# Side-chain substitutions in a minibinder against an ANTAR domain-containing protein

The site on this ANTAR domain-containing protein poses a problem of mixed chemistry. Its largely helical surface sets leucine, valine, isoleucine and aromatic side chains among arginines and acidic residues. A binder must cover the nonpolar patches while leaving the neighbouring charges either paired or in water.

Target sequence: MVIGGRTDADRALLTPRGDLVRGSAEALAEKLAQLPAGTARIDLDMSDVHFMDTAGLEFLEVLRDHGRRHSLPVTATRWNAQPRRILELAGLDTTDPLRSPAPESVPSPLSATVAREREERLNLLQEEVEQLRRAIASRPVIDQARGVLMATYGCTPDEAWHILREASQLSNTKLRAVAESLTASTEAEGAPPPEEVRAALSQALARRSSR

Starting binder, 66 residues: MDFEKFFENPEVYSDFAHAIFVDDEDEEDRLKRRIMRKYGLSKEEFLEALRYAGRQYLSGKWDFYV

Modelled complex:
């Protein structure tokens, strides 16, 4: 984050550029320390900030604390859509989050519990998304491998599924990896499947009664 | 958030399809931030929308062509 600034009389106009994320509060603290001693008002134009996460809320606290310690009016206005959404979720005024004194409640046991519960939900959501991404990444490869078996050996889709699953079990290899090696072997420059997988596929095919 | 209405926008559909299949960690982070900026989303909203899209794909309601 880079913070531009100019002083007009006793007013400092700061123009942050970049993301309101971890580390942005330190950039602000440095810029505030460089302001002339005669500064009587600090205004932030946020129009060049297009991204914010919850770590970026510390930026606003640094600004608020500075205004309090020096008895200066401070503002932060002209918020873009995404940062404005973060302000809404934090319960802050989206025109100027510094405009009203946020009730400085001492963190209560309830407030700490709510914050912990939200963090836990976010972690669980992240884990679920990663599981979905892995499942999605595996589905096309498995479907392609079933198609390869169907075309090569004239089996049904269900038979192709059973062949892949049995080959996975016999080779002690994850189903996705079996499917990948089989699909890759059909490419013009593709290597054959590993020997263990080939043997397992041959055994699974042989167990079909049609042979 | 009304994901069914959100995903009626073809740009949303395309952006989230890209986000599902990206495999580079640095590109994934840049893409996530770009989508969040474009649509005014929190991290939680982004993940919820990505979960919704992933569920539509796995259930067979959507076919992302590659």
């Amino acid at each position: 984050m880079v913070i531009g600034g100019r002083t007009d009389a006793d007013r400092a106009l700061l123009t942050p550029r970049g993301d309101l994320v971890r580390g942005s509060a330190e950039a602000l603290a440095e810029k505030l320390a460089q302001l002339p001693a005669g500064t009587a008002r600090i205004d932030l134009d946020m129009s060049d900030v297009h991204f914010m996460d919850t770590a970026g809320l510390e930026f606003l606290e640094v600004l608020r604390d500075h205004g309090r310690r020096h008895s200066l009016p401070v503002t932060a206005t002209r918020w873009n859509a995404q940062p404005r959404r973060i302000l809404e979720l934090a319960g802050l005024d989206t025109t100027d989050p510094l405009r009203s004194p946020a009730p400085e409640s001492v963190p209560s046991p309830l407030s700490a519990t709510v914050a912990r519960e939200r963090e836990e939900r976010l972690n669980l959501l992240q884990e679920e998304v990663e599981q979905l991404r892995r499942a999605i990444a595996s589905r096309p490869v498995i479907d392609q491998a079933r198609g390869v078996l169907m075309a090569t050996y004239g089996c049904t889709p269900d038979e192709a599924w059973h062949i892949l699953r049995e080959a996975s079990q016999l080779s002690n290899t994850k189903l996705r990896a079996v499917a990948e090696s089989l699909t890759a072997s059909t490419e013009a420059e593709g290597a054959p499947p590993p020997e263990e997988v080939r043997a397992a596929l041959s055994q699974a095919l042989a167990r079909r009664s049609s042979r | 958030m009304d994901f069914e209405k959100f995903f009626e926008n073809p740009e949303v559909y395309s952006d989230f399809a890209h986000a599902i299949f990206v495999d580079d960690e640095d590109e994934e982070d840049r893409l996530k931030r770009r989508i969040m900026r474009k649509y005014g989303l929190s991290k939680e909203e982004f993940l919820e929308a990505l979960r919704y899209a992933g569920r539509q794909y796995l259930s067979g309601k959507w076919d992302f062509y590659v």

The structures are computed, and each substitution's effect is judged from a prediction of the interface, with nothing measured experimentally.

At the start, the binder's fourth helix lies along the target helix that runs from Leu122 to Ile136. Its second helix offers backbone hydrogen bonds to target Arg133, and its third rests against target His50 and Phe51. Each variant is made from, and compared with, the best design so far, called the reference.

## E44Q and L47T

Both substitutions fall in the binder's fourth helix, where Glu44 touches target Leu122, and Leu47 lies against target Leu125, Gln126 and Val129. The modelled interface deteriorates, and the starting design remains the reference.

The variant cannot be placed reliably on the target, so its contacts are unknown. A short, polar, β-branched threonine may cover this patch poorly and suit the helix less than leucine does, but the two effects cannot be separated.

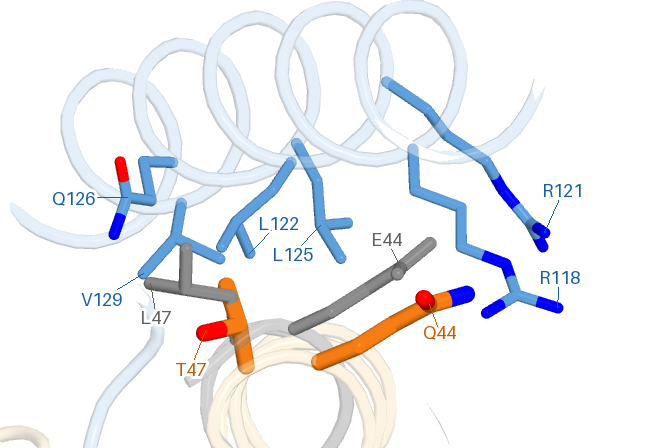
L47T and E44Q, with old side chains in gray and new ones in orange, beside target Leu122, Leu125, Gln126 and Val129 in blue. Only one of the repeated predictions is pictured each time, with dashes for its possible hydrogen bonds; only those that persist from model to model count as bonds in the text.

## S14E and G54V

Binder Ser14, in the second helix, has no consistent partner, while Gly54, in the fourth, only grazes target Ile136. The modelled interaction gets stronger, and this variant becomes the reference.

Glu14 forms a salt bridge with target Arg165, and Val54 nestles against target Leu132, Arg133 and Ile136. The binder also shifts, bringing its Phe21 onto target Arg139, Ile142 and Trp161. Both pairing a charge and filling the space left by glycine plausibly help.

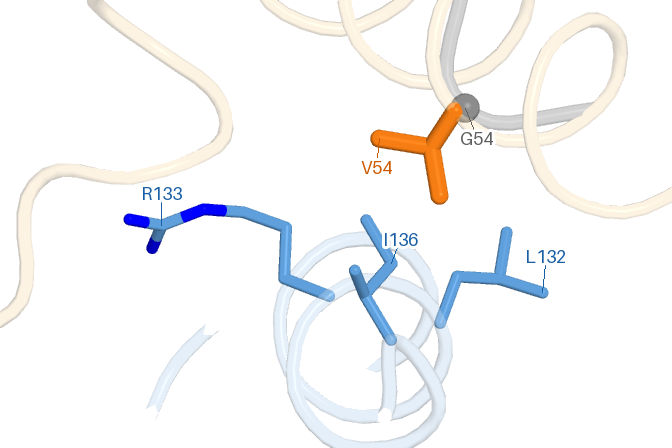
G54V beside target Leu132, Arg133 and Ile136, with the old binder superimposed on the new pose.

## E28G and R55H

These substitutions remove two salt bridges, from binder Glu28 in the third helix to target Arg133, and from binder Arg55 in the fourth to target Glu128. The variant scores about level with the reference and is not kept.

Gly28 has no lasting contact, while His55 leans on target Leu132. The bridges may contribute little, or their loss may be offset by new ones elsewhere and by relief of repulsion between binder Glu28 and target Glu130.

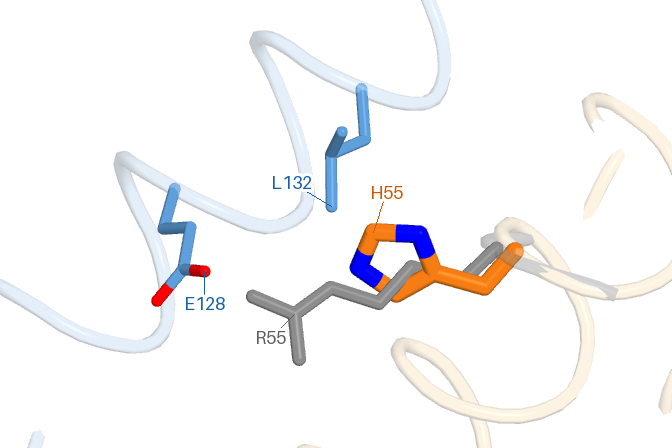
R55H with target Glu128 and Leu132.

## V54W

Tryptophan replaces binder Val54, which sits against target Leu132, Arg133 and Ile136. The variant scores far below the reference, so valine stays.

No dependable arrangement of the complex emerges. Since this is the only substitution, position 54 is responsible, probably because an indole ring is too large to fit between the helices.

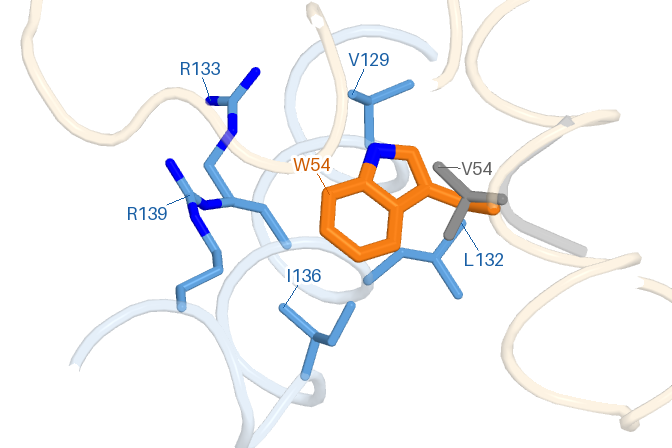
V54W among target Val129, Leu132, Arg133 and Ile136.

## G40V

Gly40, in the loop before the binder's fourth helix, makes only glancing contact with target Gln82 and Arg85. With valine here the modelled interface improves, and the substitution is carried forward.

Val40 rests on target Ala81 and Arg85, and salt bridges appear from binder Arg30 and Arg33 to target Asp158 and Asp19, respectively. The added nonpolar surface is a likely cause, perhaps helped by a less flexible loop.

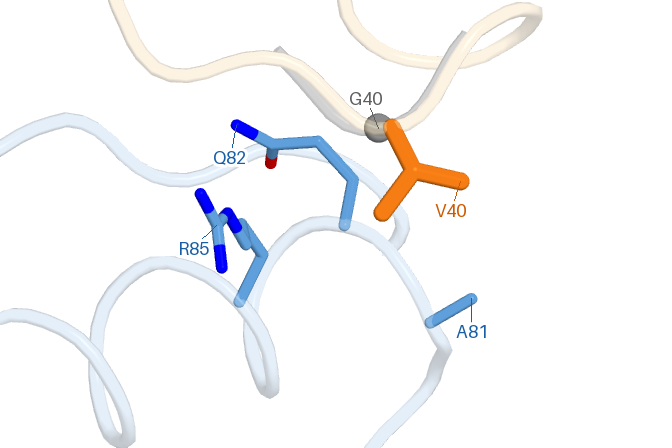
G40V near target Ala81, Gln82 and Arg85.

## H18Y and K43Q

His18, in the binder's second helix, lies against target Asp158 and Trp161, and Lys43, in the fourth, hydrogen-bonds to target Gln126. The variant scores above the reference and replaces it.

Tyr18 keeps both contacts and adds a hydrogen bond to Asp158, whereas Gln43 exchanges the bond to Gln126 for contact with target Leu122. A larger ring bearing a hydroxyl seems well matched to a tryptophan beside a carboxylate, although either substitution could account for the gain.

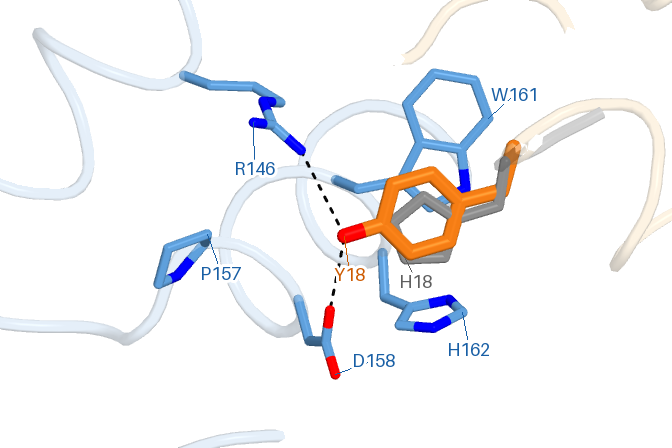
H18Y with target Pro157, Asp158, Trp161 and His162.

## E14S and V54H

Binder Glu14, paired with target Arg165, returns to serine, while histidine replaces Val54 against target Leu132 and Arg133. The modelled interaction gets weaker, and neither change is kept.

Ser14 holds Arg165 by a hydrogen bond only. His54 touches target Leu132, Arg133 and Ile136, but binder Ala19 and Ile20 lose their backbone hydrogen bonds to Arg133. A bulkier, more polar side chain may disturb that arginine, consistent with the tryptophan result, though the lost salt bridge could also matter.

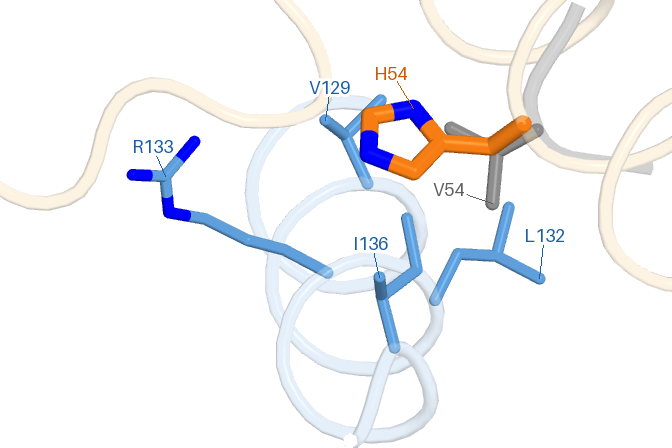
V54H among target Val129, Leu132, Arg133 and Ile136.

## E44Y

Binder Glu44, which now forms a salt bridge with target Arg121, becomes tyrosine. The modelled interaction is essentially unchanged, and the reference stands.

Tyr44 spreads across target Arg121, Leu122 and Leu125. The ring's packing appears to be worth about as much as the charge pair it replaces.

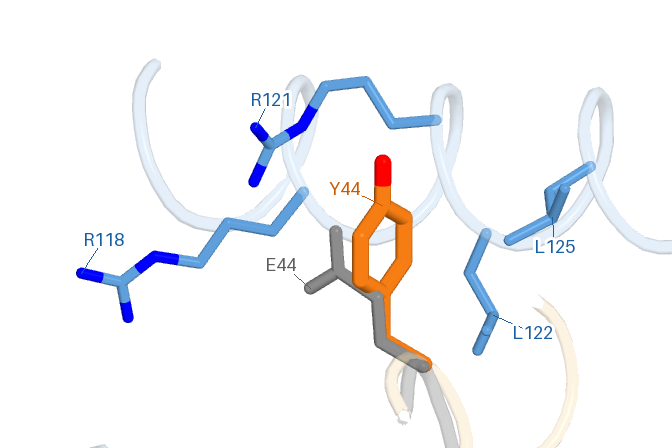
E44Y beside target Arg121, Leu122 and Leu125.

## A17G and E28F

Ala17, in the binder's second helix, brushes target Trp161 and Arg165, while binder Glu28 pairs with target Arg133. Substituting both leaves the modelled interface about as good as before, and the reference is retained.

Gly17 still skims Trp161, and Phe28 lies against Arg133. Aromatic rings can associate favorably with arginine, which may compensate for the missing salt bridge.

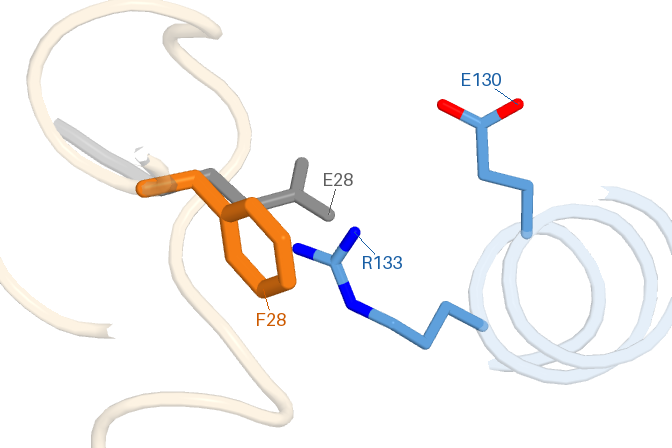
E28F with target Glu130 and Arg133.

## E14D and E44R

This variant shortens binder Glu14, the partner of target Arg165, and reverses the charge of binder Glu44, the partner of target Arg121. It scores on a par with the reference and is set aside.

Asp14 preserves its salt bridge, whereas Arg44 scarcely reaches target Leu122 and Leu125. Either acid seems adequate at position 14, and the bridge to Arg121 appears dispensable.

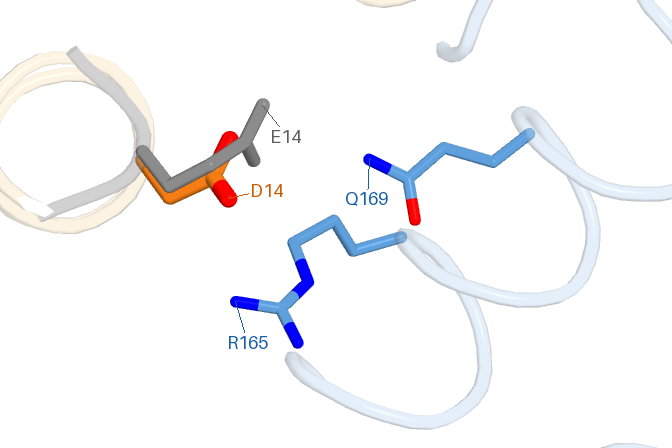
E14D near target Arg165 and Gln169.

## E28H and E44D

Binder Glu28 and Glu44, bridged to target Arg133 and Arg121 respectively, become histidine and aspartate. The modelled interaction holds steady, leaving the reference in place.

His28 touches and hydrogen-bonds to Arg133, and Asp44 keeps the bridge to Arg121. Each arginine still has a polar partner, which may explain why so little changes.

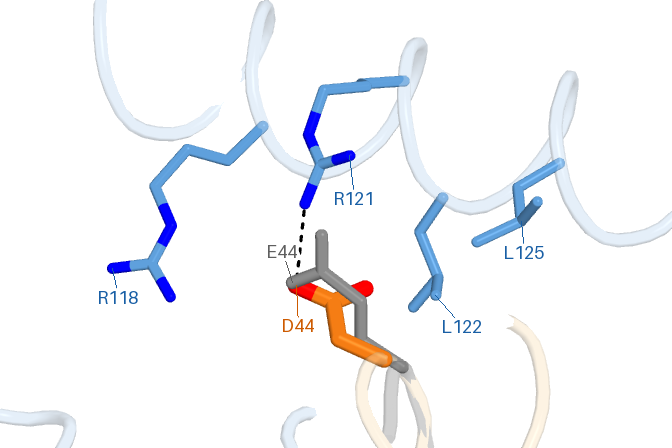
E44D beside target Arg121, Leu122 and Leu125.

## Y18I and E48Y

Binder Tyr18 contacts target Trp161 and hydrogen-bonds to target Asp158, while Glu48, in the fourth helix, hardly meets target Leu125. With isoleucine and tyrosine in their places, the variant scores below the reference and is dropped.

Ile18 retains Trp161 but loses Asp158 entirely, and Tyr48 settles onto Leu125. Removing the flat ring at position 18 is a plausible cause, although a penalty from Tyr48 cannot be excluded.

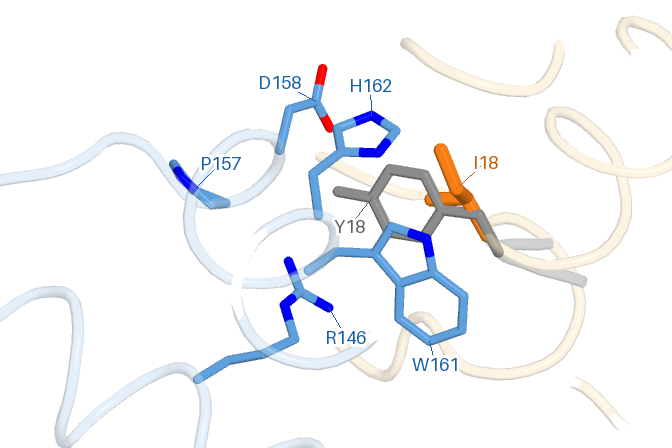
Y18I with target Pro157, Asp158 and Trp161.

## L47Q and E48V

Glutamine replaces binder Leu47, now against target Leu122, Leu125 and Gln126, and valine replaces binder Glu48 at the edge of Leu125. The modelled interface neither improves nor deteriorates appreciably, so the reference stays.

Gln47 still covers Leu125 and Gln126, and Val48 remains marginal. Set beside the earlier threonine variant, this suggests that reach or helix compatibility matters more at position 47 than strict hydrophobicity, though both variants carry a second substitution.

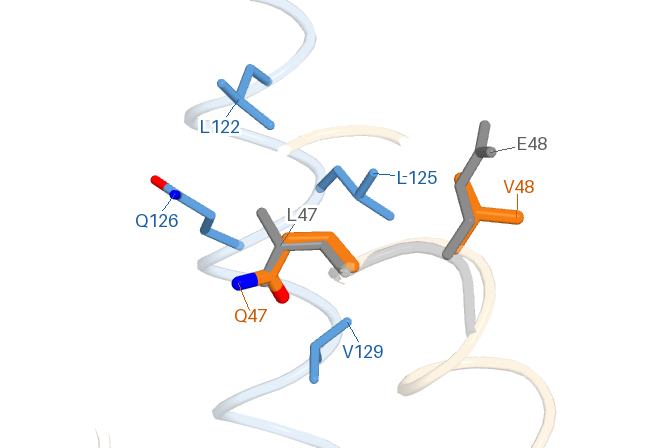
L47Q and E48V facing target Leu122, Leu125, Gln126 and Val129.

## Y18F and E48Q

Binder Tyr18, hydrogen-bonded to target Asp158, loses its hydroxyl, and binder Glu48, just within reach of target Leu125, loses its charge. The variant roughly ties with the reference and is not adopted.

Phe18 lies against target Asp158 and Trp161 without the hydrogen bond, and Gln48 stays peripheral. Together with the isoleucine variant, this suggests that the ring matters more than the hydroxyl.

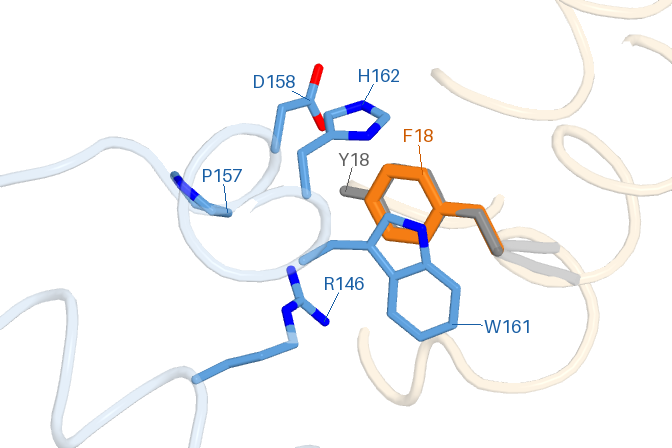
Y18F with target Pro157, Asp158 and Trp161.

## D23I and E44Y

Asp23, in the loop after the binder's second helix, forms a salt bridge with target Arg139, as binder Glu44 does with target Arg121. When they become isoleucine and tyrosine, the modelled interaction gets stronger, and both substitutions enter the reference.

Ile23 lies against target Arg139 and Asp143, Tyr44 covers target Arg121, Leu122 and Leu125, and binder Ile20 regains a backbone hydrogen bond to Arg139. Because E44Y alone makes little difference to the same reference, the gain points to Ile23, by itself or together with Tyr44. Isoleucine may cover the arginine's aliphatic stem while removing a negative charge near Asp143.

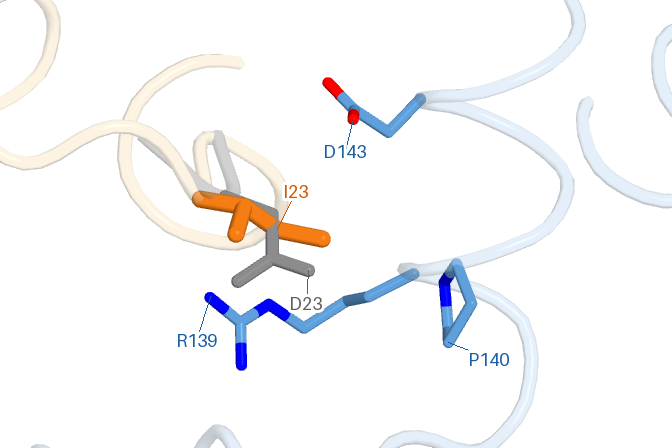
D23I beside target Arg139, Pro140 and Asp143.

## E27D

Glu27, in the binder's third helix, pairs with target Arg146 and is here shortened by one methylene group. The modelled interaction is much the same, and glutamate is retained.

Asp27 keeps the salt bridge and also touches target Pro157, so this pairing appears to accommodate either length.

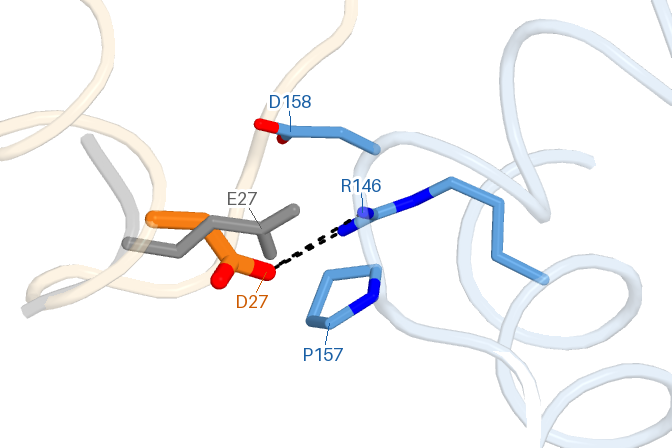
E27D near target Arg146, Pro157 and Asp158.

## Q43S

Serine replaces binder Gln43, which rests on target Leu122. The variant scores about even with the reference, which is kept.

Ser43 touches the same leucine, suggesting that glutamine's longer side chain adds little.

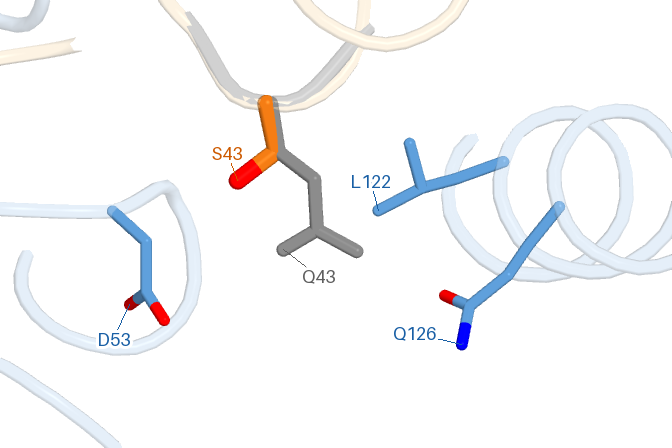
Q43S with target Asp53, Leu122 and Gln126.

## The final design

The best design overall is the variant that introduces D23I and E44Y, which also carries S14E, H18Y, G40V, K43Q and G54V. It scores far above the starting design, and its interface is predicted with confidence.

Final sequence: MDFEKFFENPEVYEDFAYAIFVIDEDEEDRLKRRIMRKYVLSQYEFLEALRYAVRQYLSGKWDFYV

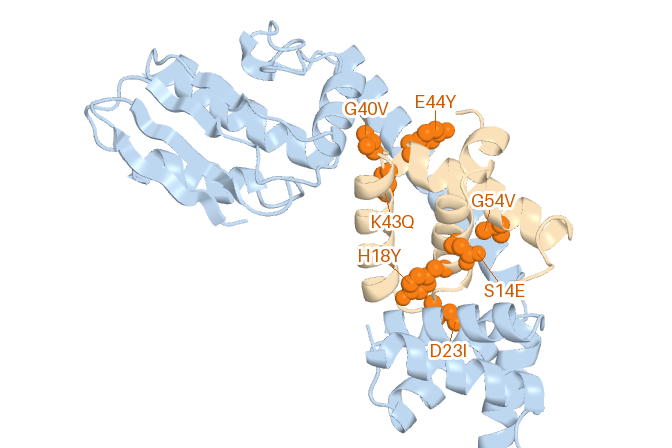
The final complex, with the target in pale blue, the binder in pale orange and side chains that differ from the start as orange spheres.

## What this target wants from a binder

The predictions favor a largely nonpolar helical face, here binder Tyr44, Leu47, Leu50, Val54, Tyr57 and Leu58, laid along the target from Leu122 to Ile136. Position 54 appears to need a compact hydrophobic side chain. A second patch, around target Trp161, suits aromatic rings at binder positions 18 and 21, although the latter is never varied. Beside it, the backbone of binder Ile20 and Val22 hydrogen-bonds to target Arg133 and Arg139.

In the binder's loops, the predictions favor branched nonpolar residues: valine at 40, against target Ala81 and Arg85, and isoleucine at 23, against target Arg139, at least when Tyr44 is present. Acids of either length at binder positions 14 and 27 pair with target Arg165 and Arg146. Binder positions 28, 43 and 44 accept varied chemistry, and several salt bridges can be lost at little predicted cost.

The predictions argue most clearly against a bulky ring at binder position 54. More tentatively, since the evidence comes from paired substitutions, they disfavor removing the aromatic ring at 18 or placing threonine at 47.